# Design review: a nanobody against MsrA

The target is peptide methionine sulfoxide reductase MsrA from Methanococcus maripaludis.

Target sequence: MTNTETAVFGMGCFWSAEELFRKINGVISTEVGFMGGNIKNPTYGQVCRGRSGHIEVVNIIYNPKILKYDDLLELFWNNHDPTTPNRQGWDVGEQYSSHIFYFTEEQKLLAEKSFEKIQKNSELKIVTAIRKASDFFPAEEYHQKYFMKKNNCILNF

Starting nanobody, numbered sequentially: QVQLVESGGGLVQAGGSLRLSCTASGRTFIILKMAWFRQAPGKEREFLATVNRVTGSRYYMDSVKGRFTISRDKGKNTVYLQMDSLKPEDTAVYYCTAKPAEEGEWSYWGQGTQVTVSS

In silico complex, binder last:
């Protein structure tokens, strides 16, 4: 029986996004990759060259008995700048755009509600795209859990 | 570079309240998040709460949720930690820290302010 749900976010470099979520109690697994673009089975290089339409995303499988989608949305909004079109910090390009990819109508409604809440508290326009999830294309293995493989990931931030 | 200055620490009775302040100066436009940590003697530094400077989104550790409130002053580079229902186990040095948008690490730290909760 399924006790799992899936959430997908674009919030800049997917290495940092995966590191954030993989440490959260209730997250079962994470995988980094691409979503939303026109190229099937894209390589990291194809996406980096631009014009693919793909967004760098973290794919999160979680236990809804422990974590709620709203909890994941709070982490999403807290851990990037959602006011910079086609960019996150020094990472310039459409692939680094702020995105919420929803799978269900409930996720869509919760994402939209959270967007309105964040916009009320922000002096700048929130440019996050809220889009229906499409095919997820995993990135190459060396991109998966990049910071865990490099660093000891004990601290919960 | 960014400088952080904490204030508002002190001695308070159990059950009481205290408000800590942290003011950032310098190149504050680079800051994505500000946070509070604490460190009791002989223990590791513990994350408490954070606020995204741009969006106002807030996040708390379970141990302090409901008792502590992080906030920011719009248009200023000051964050606050409102601490209510204080317990002796909240006694610690409290640190303000900031994370730049460009890096994933807490790169700037204040000097810390002592909070002592007596029974």
């Amino acid at each position: 029986m399924t006790n799992t749900e899936t959430a997908v976010f674009g919030m800049g470099c997917f290495w940092s996004a995966e590191e954030l979520f993989r440490k959260i109690n209730g997250v079962i697994s994470t995988e980094v990759g691409f979503m939303g673009g026109n190229i099937k089975n894209p390589t990291y290089g194809q996406v980096c060259r631009g014009r693919s339409g793909h967004i760098e995303v973290v794919n999160i499988i979680y236990n809804p008995k422990i974590l709620k989608y709203d909890d994941l949305l709070e982490l999403f909004w807290n851990n990037h700048d959602p006011t910079t079109p086609n960019r996150q910090g020094w990472d310039v390009g459409e692939q680094y755009s702020s995105h919420i990819f929803y799978f269900t109508e409930e996720q869509k409604l919760l994402a939209e509600k959270s967007f309105e809440k964040i916009q009320k508290n922000s002096e700048l326009k929130i440019v996050t795209a809220i889009r229906k999830a499409s095919d997820f294309f995993p990135a190459e293995e060396y991109h998966q859990k990049y910071f865990m493989k490099k660093n000891n990931c004990i601290l919960n931030f | 570079q960014v400088q952080l200055v904490e204030s508002g620490g002190g001695l308070v009775q159990a059950g009481g309240s205290l408000r800590l302040s942290c003011t950032a100066s310098g190149r504050t436009f680079i800051i994505l998040k500000m946070a509070w940590f604490r460190q009791a003697p002989g223990k590791e530094r513990e994350f408490l709460a954070t606020v995204n400077r741009v969006t106002g989104s807030r996040y708390y550790m379970d141990s302090v949720k409901g008792r502590f409130t992080i906030s920011r002053d719009k248009g200023k580079n000051t964050v606050y930690l409102q601490m209510d229902s204080l317990k002796p186990e909240d006694t610690a040095v409290y640190y303000c820290t900031a994370k730049p948008a460009e890096e994933g690490e807490w790169s700037y730290w204040g000097q810390g302010t002592q909070v002592t909760v007596s029974s």

All structures and binding effects described here, however plausible, are computed predictions rather than measurements.

## p.Thr55Ile and p.Gly104Ile

Binder Thr55, in CDR2, rests against target Pro82 and Ile118, while Gly104, in CDR3, has no stable contact. Predicted affinity for this mutant goes up, and it becomes the parent.

Ile55 adds target Trp77 and Asn78, and Ile104 reaches target Glu19. The pose shifts, bringing binder Arg27, Phe29 and Ile30 onto target Trp90, while binder Leu32 and Lys33 leave target Asp81 and Asn78, respectively. Burying more nonpolar surface probably helps, though neither replacement can be credited alone.

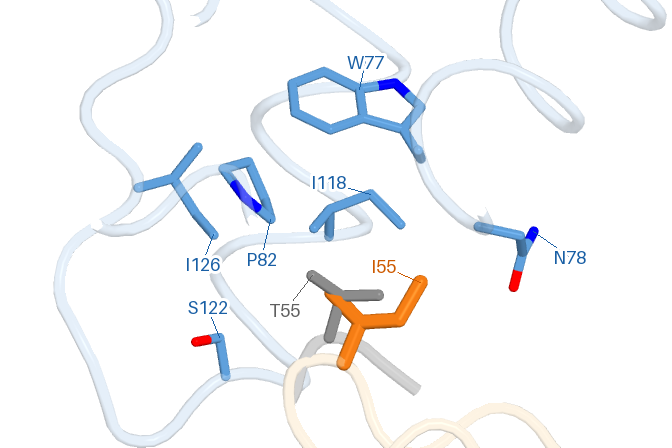
The p.Thr55Ile site, with the old side chain gray, the new one orange and target residues, including Trp77, Pro82 and Ile118, blue. Dashes in these pictures mark polar contacts in a single prediction; some don't hold up in repeat predictions, and the text doesn't count them.

## p.Arg27Met, p.Ile55Asn, p.Ala101Gln and p.Glu102His

In CDR1, Arg27 lies against target Trp90, while binder Ile55 meets target Trp77, Asn78, Pro82 and Ile118. In CDR3, Ala101 and Glu102 touch target Gln88, with Glu102 also hydrogen-bonding to target Cys13 and Ser16. This form is predicted to grip the target far less tightly, so the parent stays.

No reliable pose emerges. A polar amide may suit the largely nonpolar surroundings of position 55 poorly, but any of the replacements could contribute.

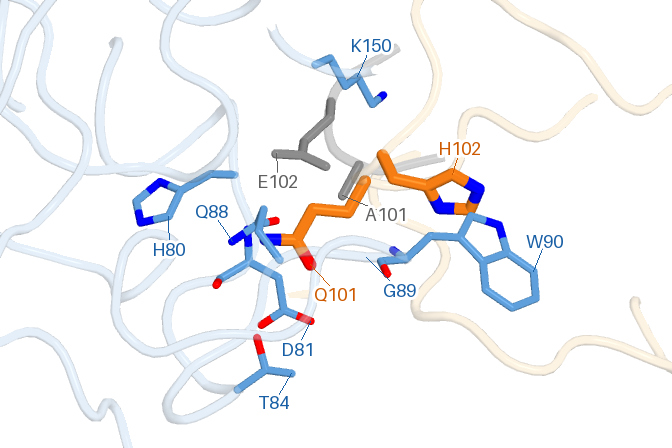
Replacements p.Glu102His and p.Ala101Gln overlaid on the parent's pose, with target Gln88, Gly89 and Trp90.

## p.Arg27Met and p.Leu32Val

Both sites are in CDR1, where Arg27 contacts target Trp90 and Leu32 contacts target Asn79 and His80. The mutant's affinity is estimated to be far lower than the parent's, and it is dropped.

Its placement is too uncertain to assign contacts. Methionine lacks the flat, charged group that can stack on tryptophan, and valine has less reach than leucine; either loss might matter.

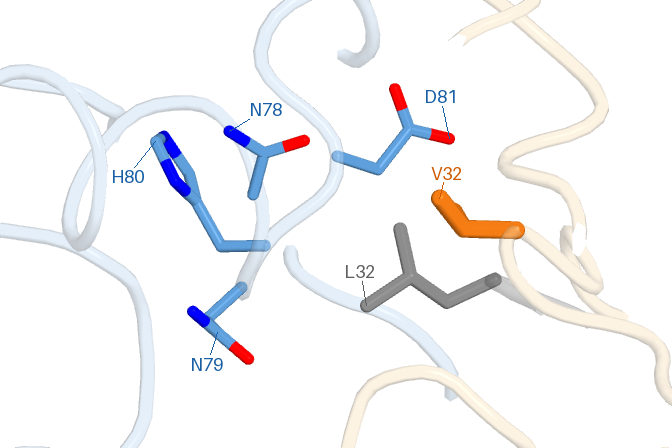
Replacement p.Leu32Val overlaid on the parent's pose, with target Asn79, His80 and Asp81.

## p.Arg27Met and p.Ile55Arg

The binder's Arg27, beside target Trp90, now changes together with Ile55, which sits by target Trp77, Pro82 and Ile118. Predicted affinity falls sharply, leaving the parent in place.

The complex has no dependable geometry. Burying a charge at position 55 could be costly, although p.Arg27Met remains an equally possible cause.

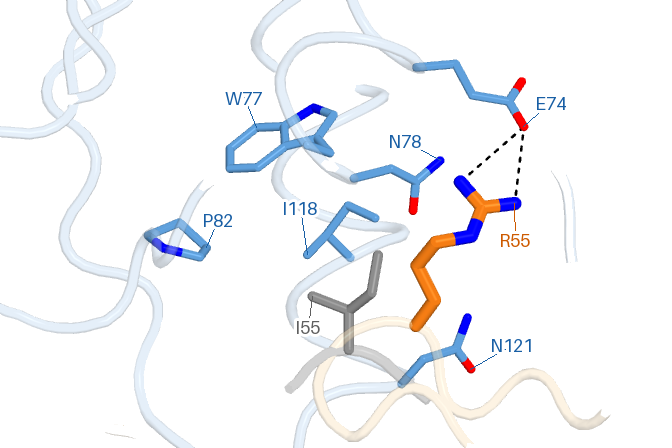
Replacement p.Ile55Arg with target Trp77, Asn78, Pro82 and Ile118.

## p.Leu32Asp and p.Ile104Leu

Binder Leu32 leans on target Asn79 and His80, and binder Ile104 on target Glu19. This form is expected to hold the target much more loosely and is set aside.

Without a trustworthy pose, the reason is conjecture. Aspartate near target Asp81 might be repelled, but the subtler shape change at position 104 cannot be excluded.

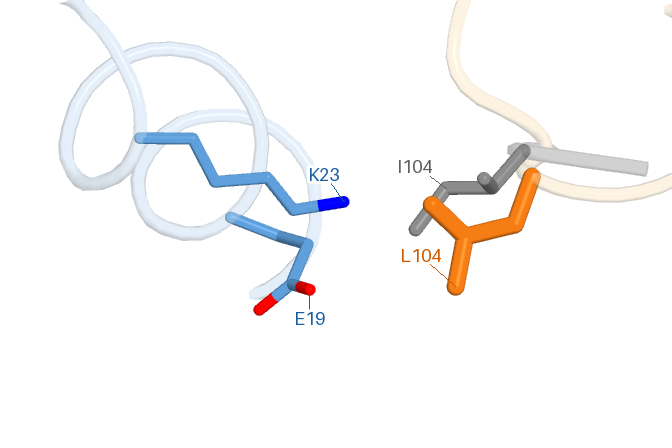
Replacement p.Ile104Leu overlaid on the parent's pose, with target Glu19 and Lys23.

## p.Asn52Tyr and p.Glu102Met

In CDR2, Asn52 hydrogen-bonds to the backbone of target Asn78. Binder Glu102 contacts target Gly12, Cys13, Ser16, Gln88 and the like-charged Asp91. Estimated affinity lies far below that of the parent, which is retained.

The mutant cannot be placed with confidence. Methionine should relieve the charge repulsion, but lost side-chain hydrogen bonds or tyrosine's bulk may outweigh that.

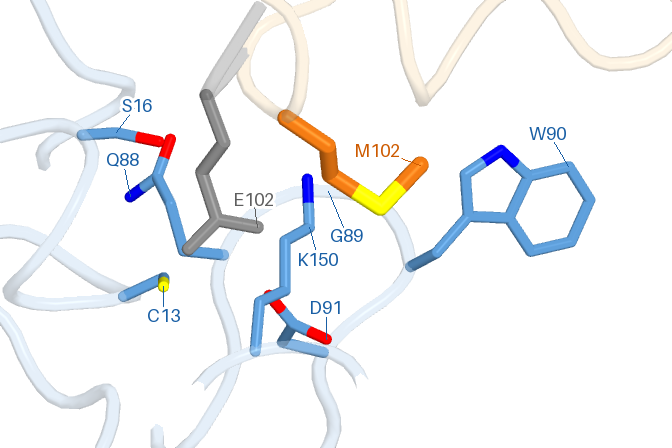
Replacement p.Glu102Met overlaid on the parent's pose, with target Cys13, Gln88 and Asp91.

## p.Ile30Ser, p.Ile55Thr, p.Glu102Gly and p.Ile104Phe

In CDR1, Ile30 touches target Trp90. Binder Ile55 covers the target's Trp77 patch, Glu102 lies by target Cys13 and Asp91, and Ile104 meets target Glu19. Predicted affinity goes down, and the parent stays.

Ser30 loses Trp90, while Thr55 gives up target Trp77 and Pro82 but hydrogen-bonds to target Asn78. Gly102 keeps only its backbone bond to target Ser16, and Phe104 still meets Glu19. Reduced packing overall is a plausible cause.

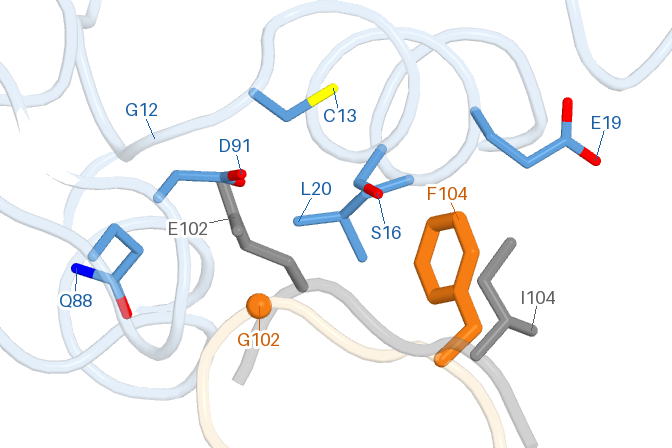
Replacements p.Glu102Gly and p.Ile104Phe with target Cys13, Ser16, Glu19 and Asp91.

## p.Phe29Ser and p.Ser57Thr

In CDR1, Phe29 rests on target Trp90; in CDR2, Ser57 hydrogen-bonds to target Asn78. This form is predicted to grip the target more tightly and becomes the parent.

Ser29 has no lasting contact, Thr57 only grazes Asn78, and binder Ile104 gains target Ser16. These contacts do not readily explain the improvement.

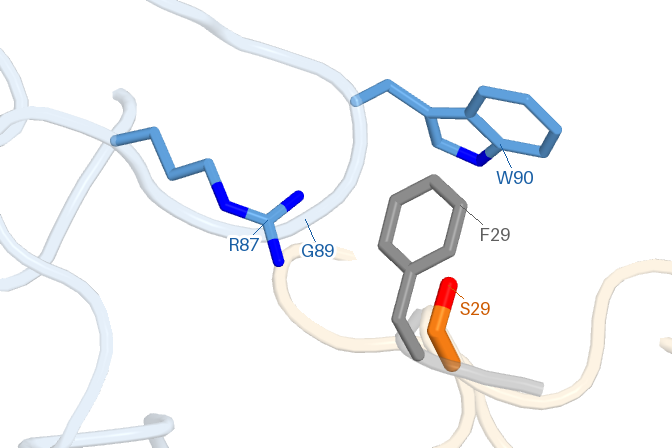
Replacement p.Phe29Ser with target Arg87, Gly89 and Trp90.

## p.Ile30Thr, p.Arg58Thr, p.Pro100Val and p.Glu102Gly

Binder Ile30 touches target Gly89 and Trp90, and binder Glu102 remains near target Cys13 and Asp91. Neither Arg58 in CDR2 nor Pro100 in CDR3 has a stable contact. The mutant's affinity is estimated to be higher than the parent's, and all four replacements carry forward.

Thr30 preserves its predecessor's contacts, Thr58 stays off the target, and Val100 gains Trp90. Gly102 sheds the glutamate contacts and bonds through its backbone to target Ser16. Added packing and relief of repulsion from Asp91 may both contribute.

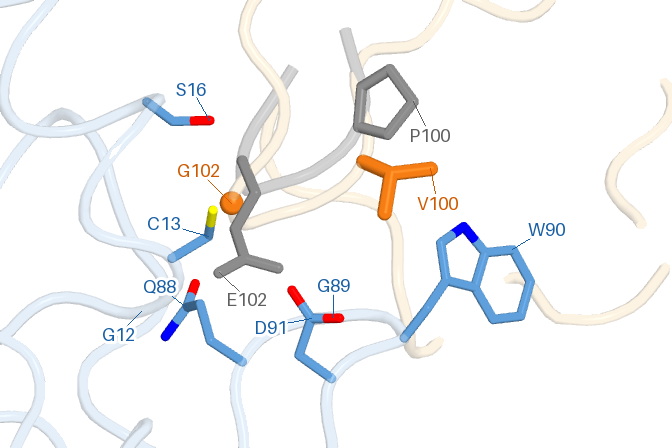
Replacements p.Glu102Gly and p.Pro100Val with target Ser16, Trp90 and Asp91.

## p.Arg27Met, p.Thr30Arg, p.Leu32His and p.Trp106Met

Binder Arg27 and Thr30 share target Trp90, binder Leu32 spans target Asn79 to Asp81, and Trp106 in CDR3 has no persistent target partner. This form is modelled as gripping far less tightly and is discarded.

No credible pose is available. Altering three CDR1 contacts together may disrupt that loop's fit.

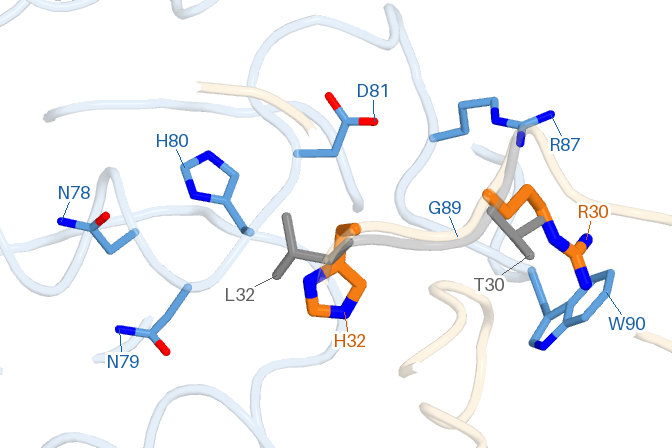
Replacements p.Leu32His and p.Thr30Arg overlaid on the parent's pose, with target His80, Asp81 and Trp90.

## p.Ser29Thr, p.Asn52Val, p.Thr57Tyr and p.Glu105Asn

In this parent, Asn52 and Thr57 both hydrogen-bond to target Asn78. Binder Ser29 grazes target Asp81, and Glu105 in CDR3 lacks a stable contact. Predicted affinity drops steeply, so the parent stands.

Val52 and Tyr57 touch Asn78 without hydrogen bonds, which probably contributes to the loss despite a new salt bridge between binder Arg53 and target Asp81. Binder Thr29 and Asn105 only brush the target.

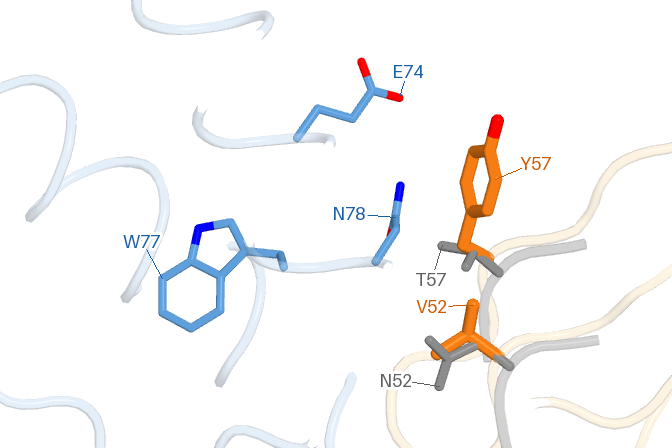
Replacements p.Thr57Tyr and p.Asn52Val with target Glu74, Trp77 and Asn78.

## p.Thr30Ile and p.Asn52Arg

Binder Thr30 sits on target Gly89 and Trp90, and binder Asn52 bonds to the target's Asn78 backbone. Affinity is estimated to be far lower than the parent's, and neither replacement is kept.

The nanobody adopts a different pose: Ile30 meets target Leu75, while Arg52 contacts target Asp70 and Glu74 and forms a salt bridge with target Asp71. Since earlier parents accommodate Ile30, the long, charged arginine is the likelier cause.

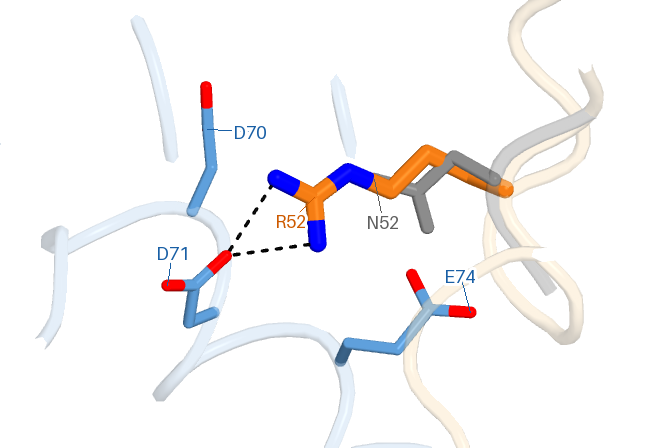
Replacement p.Asn52Arg with target Asp70, Asp71 and Glu74, the parent overlaid on the mutant's pose.

## p.Ile55Thr and p.Ile104Phe

Binder Ile55 contacts target Trp77, Asn78 and Ile118, while binder Ile104 contacts target Ser16, Glu19 and Phe147. Predicted affinity goes down markedly, and the parent remains.

Thr55 retains only Ile118, and binder Thr57 loses its bond to Asn78, although binder Asn52 gains one. Phe104 trades Ser16 for target Ile154 and Asn156. That extra reach apparently cannot offset the lost packing.

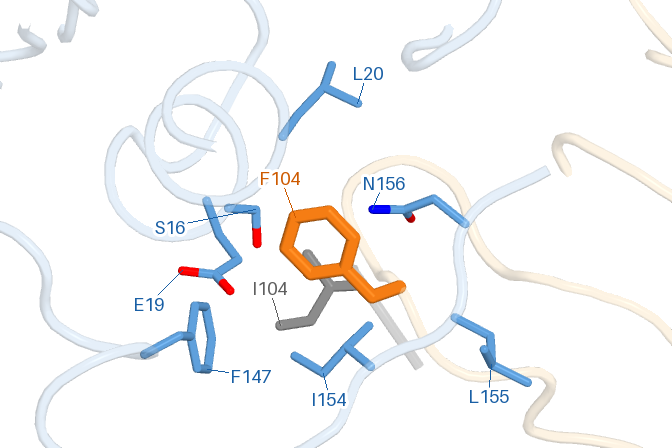
Replacement p.Ile104Phe with target Glu19, Phe147, Ile154 and Asn156.

## p.Thr30Ser and p.Ile104Phe

Binder Thr30 adjoins target Gly89 and Trp90, and binder Ile104 adjoins target Ser16, Glu19 and Phe147. This form is expected to grip less tightly and is not retained.

Ser30 keeps both partners, whereas Phe104 loses Phe147. The rigid ring may fit less well than isoleucine, though threonine's missing methyl group could also count.

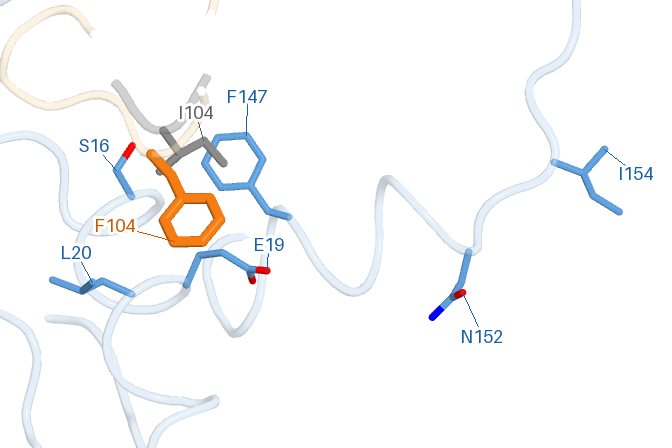
Replacement p.Ile104Phe with target Ser16, Glu19 and Phe147.

## p.Ile55Thr and p.Lys99Gly

Binder Ile55 nestles against target Trp77, Asn78 and Ile118, while Lys99 in CDR3 has no lasting target contact. Estimated affinity is far below that of the parent, which stays.

The pose is unresolved. Threonine offers less nonpolar surface and glycine may loosen CDR3, but their effects cannot be separated.

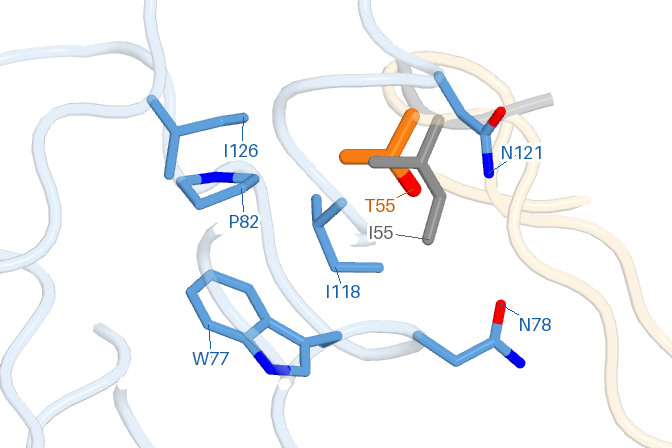
Replacement p.Ile55Thr with target Trp77, Asn78, Pro82 and Ile118.

## What the predictions favor

The best design carries p.Phe29Ser, p.Ile30Thr, p.Thr55Ile, p.Ser57Thr, p.Arg58Thr, p.Pro100Val, p.Glu102Gly and p.Gly104Ile. Its predicted binding is far better than the starting nanobody's, with moderate confidence in the interface.

Final sequence: QVQLVESGGGLVQAGGSLRLSCTASGRTSTILKMAWFRQAPGKEREFLATVNRVIGTTYYMDSVKGRFTISRDKGKNTVYLQMDSLKPEDTAVYYCTAKVAGEIEWSYWGQGTQVTVSS

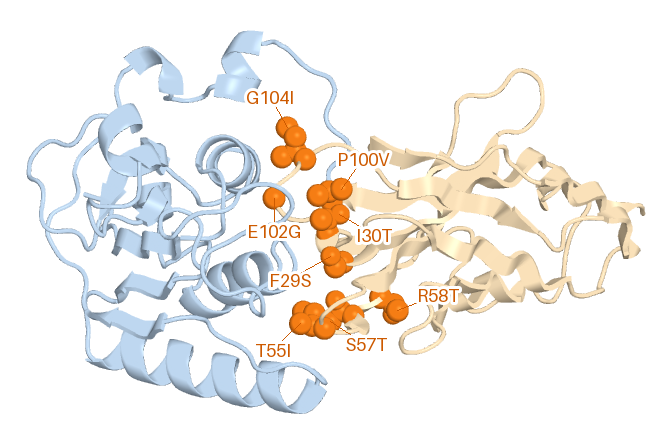
The final complex, with the target pale blue, the binder pale orange and side chains that differ from the start as orange spheres.

The predictions favor branched nonpolar side chains on the binder: Ile55 against target Trp77 and Ile118, Ile104 against target Ser16, Glu19 and Phe147, and Leu32 along target Asn79 to Asp81. They also favor surrounding target Trp90 with binder Arg27, Thr30 and Val100.

Compact polar residues, binder Asn52 and Thr57, supply hydrogen bonds to target Asn78, while binder Gly102 bonds to target Ser16 without bringing an acid near target Asp91. Binder Lys33 bonds to target Asn79, and framework Lys74 forms a salt bridge with target Glu123, though neither is tested by replacement.

The predictions disfavor mutants that replace binder Arg27, Leu32 or Asn52, put polar or charged residues at position 55, or put phenylalanine at 104. Because every mutant combines replacements, each of these preferences is an inference from recurring patterns.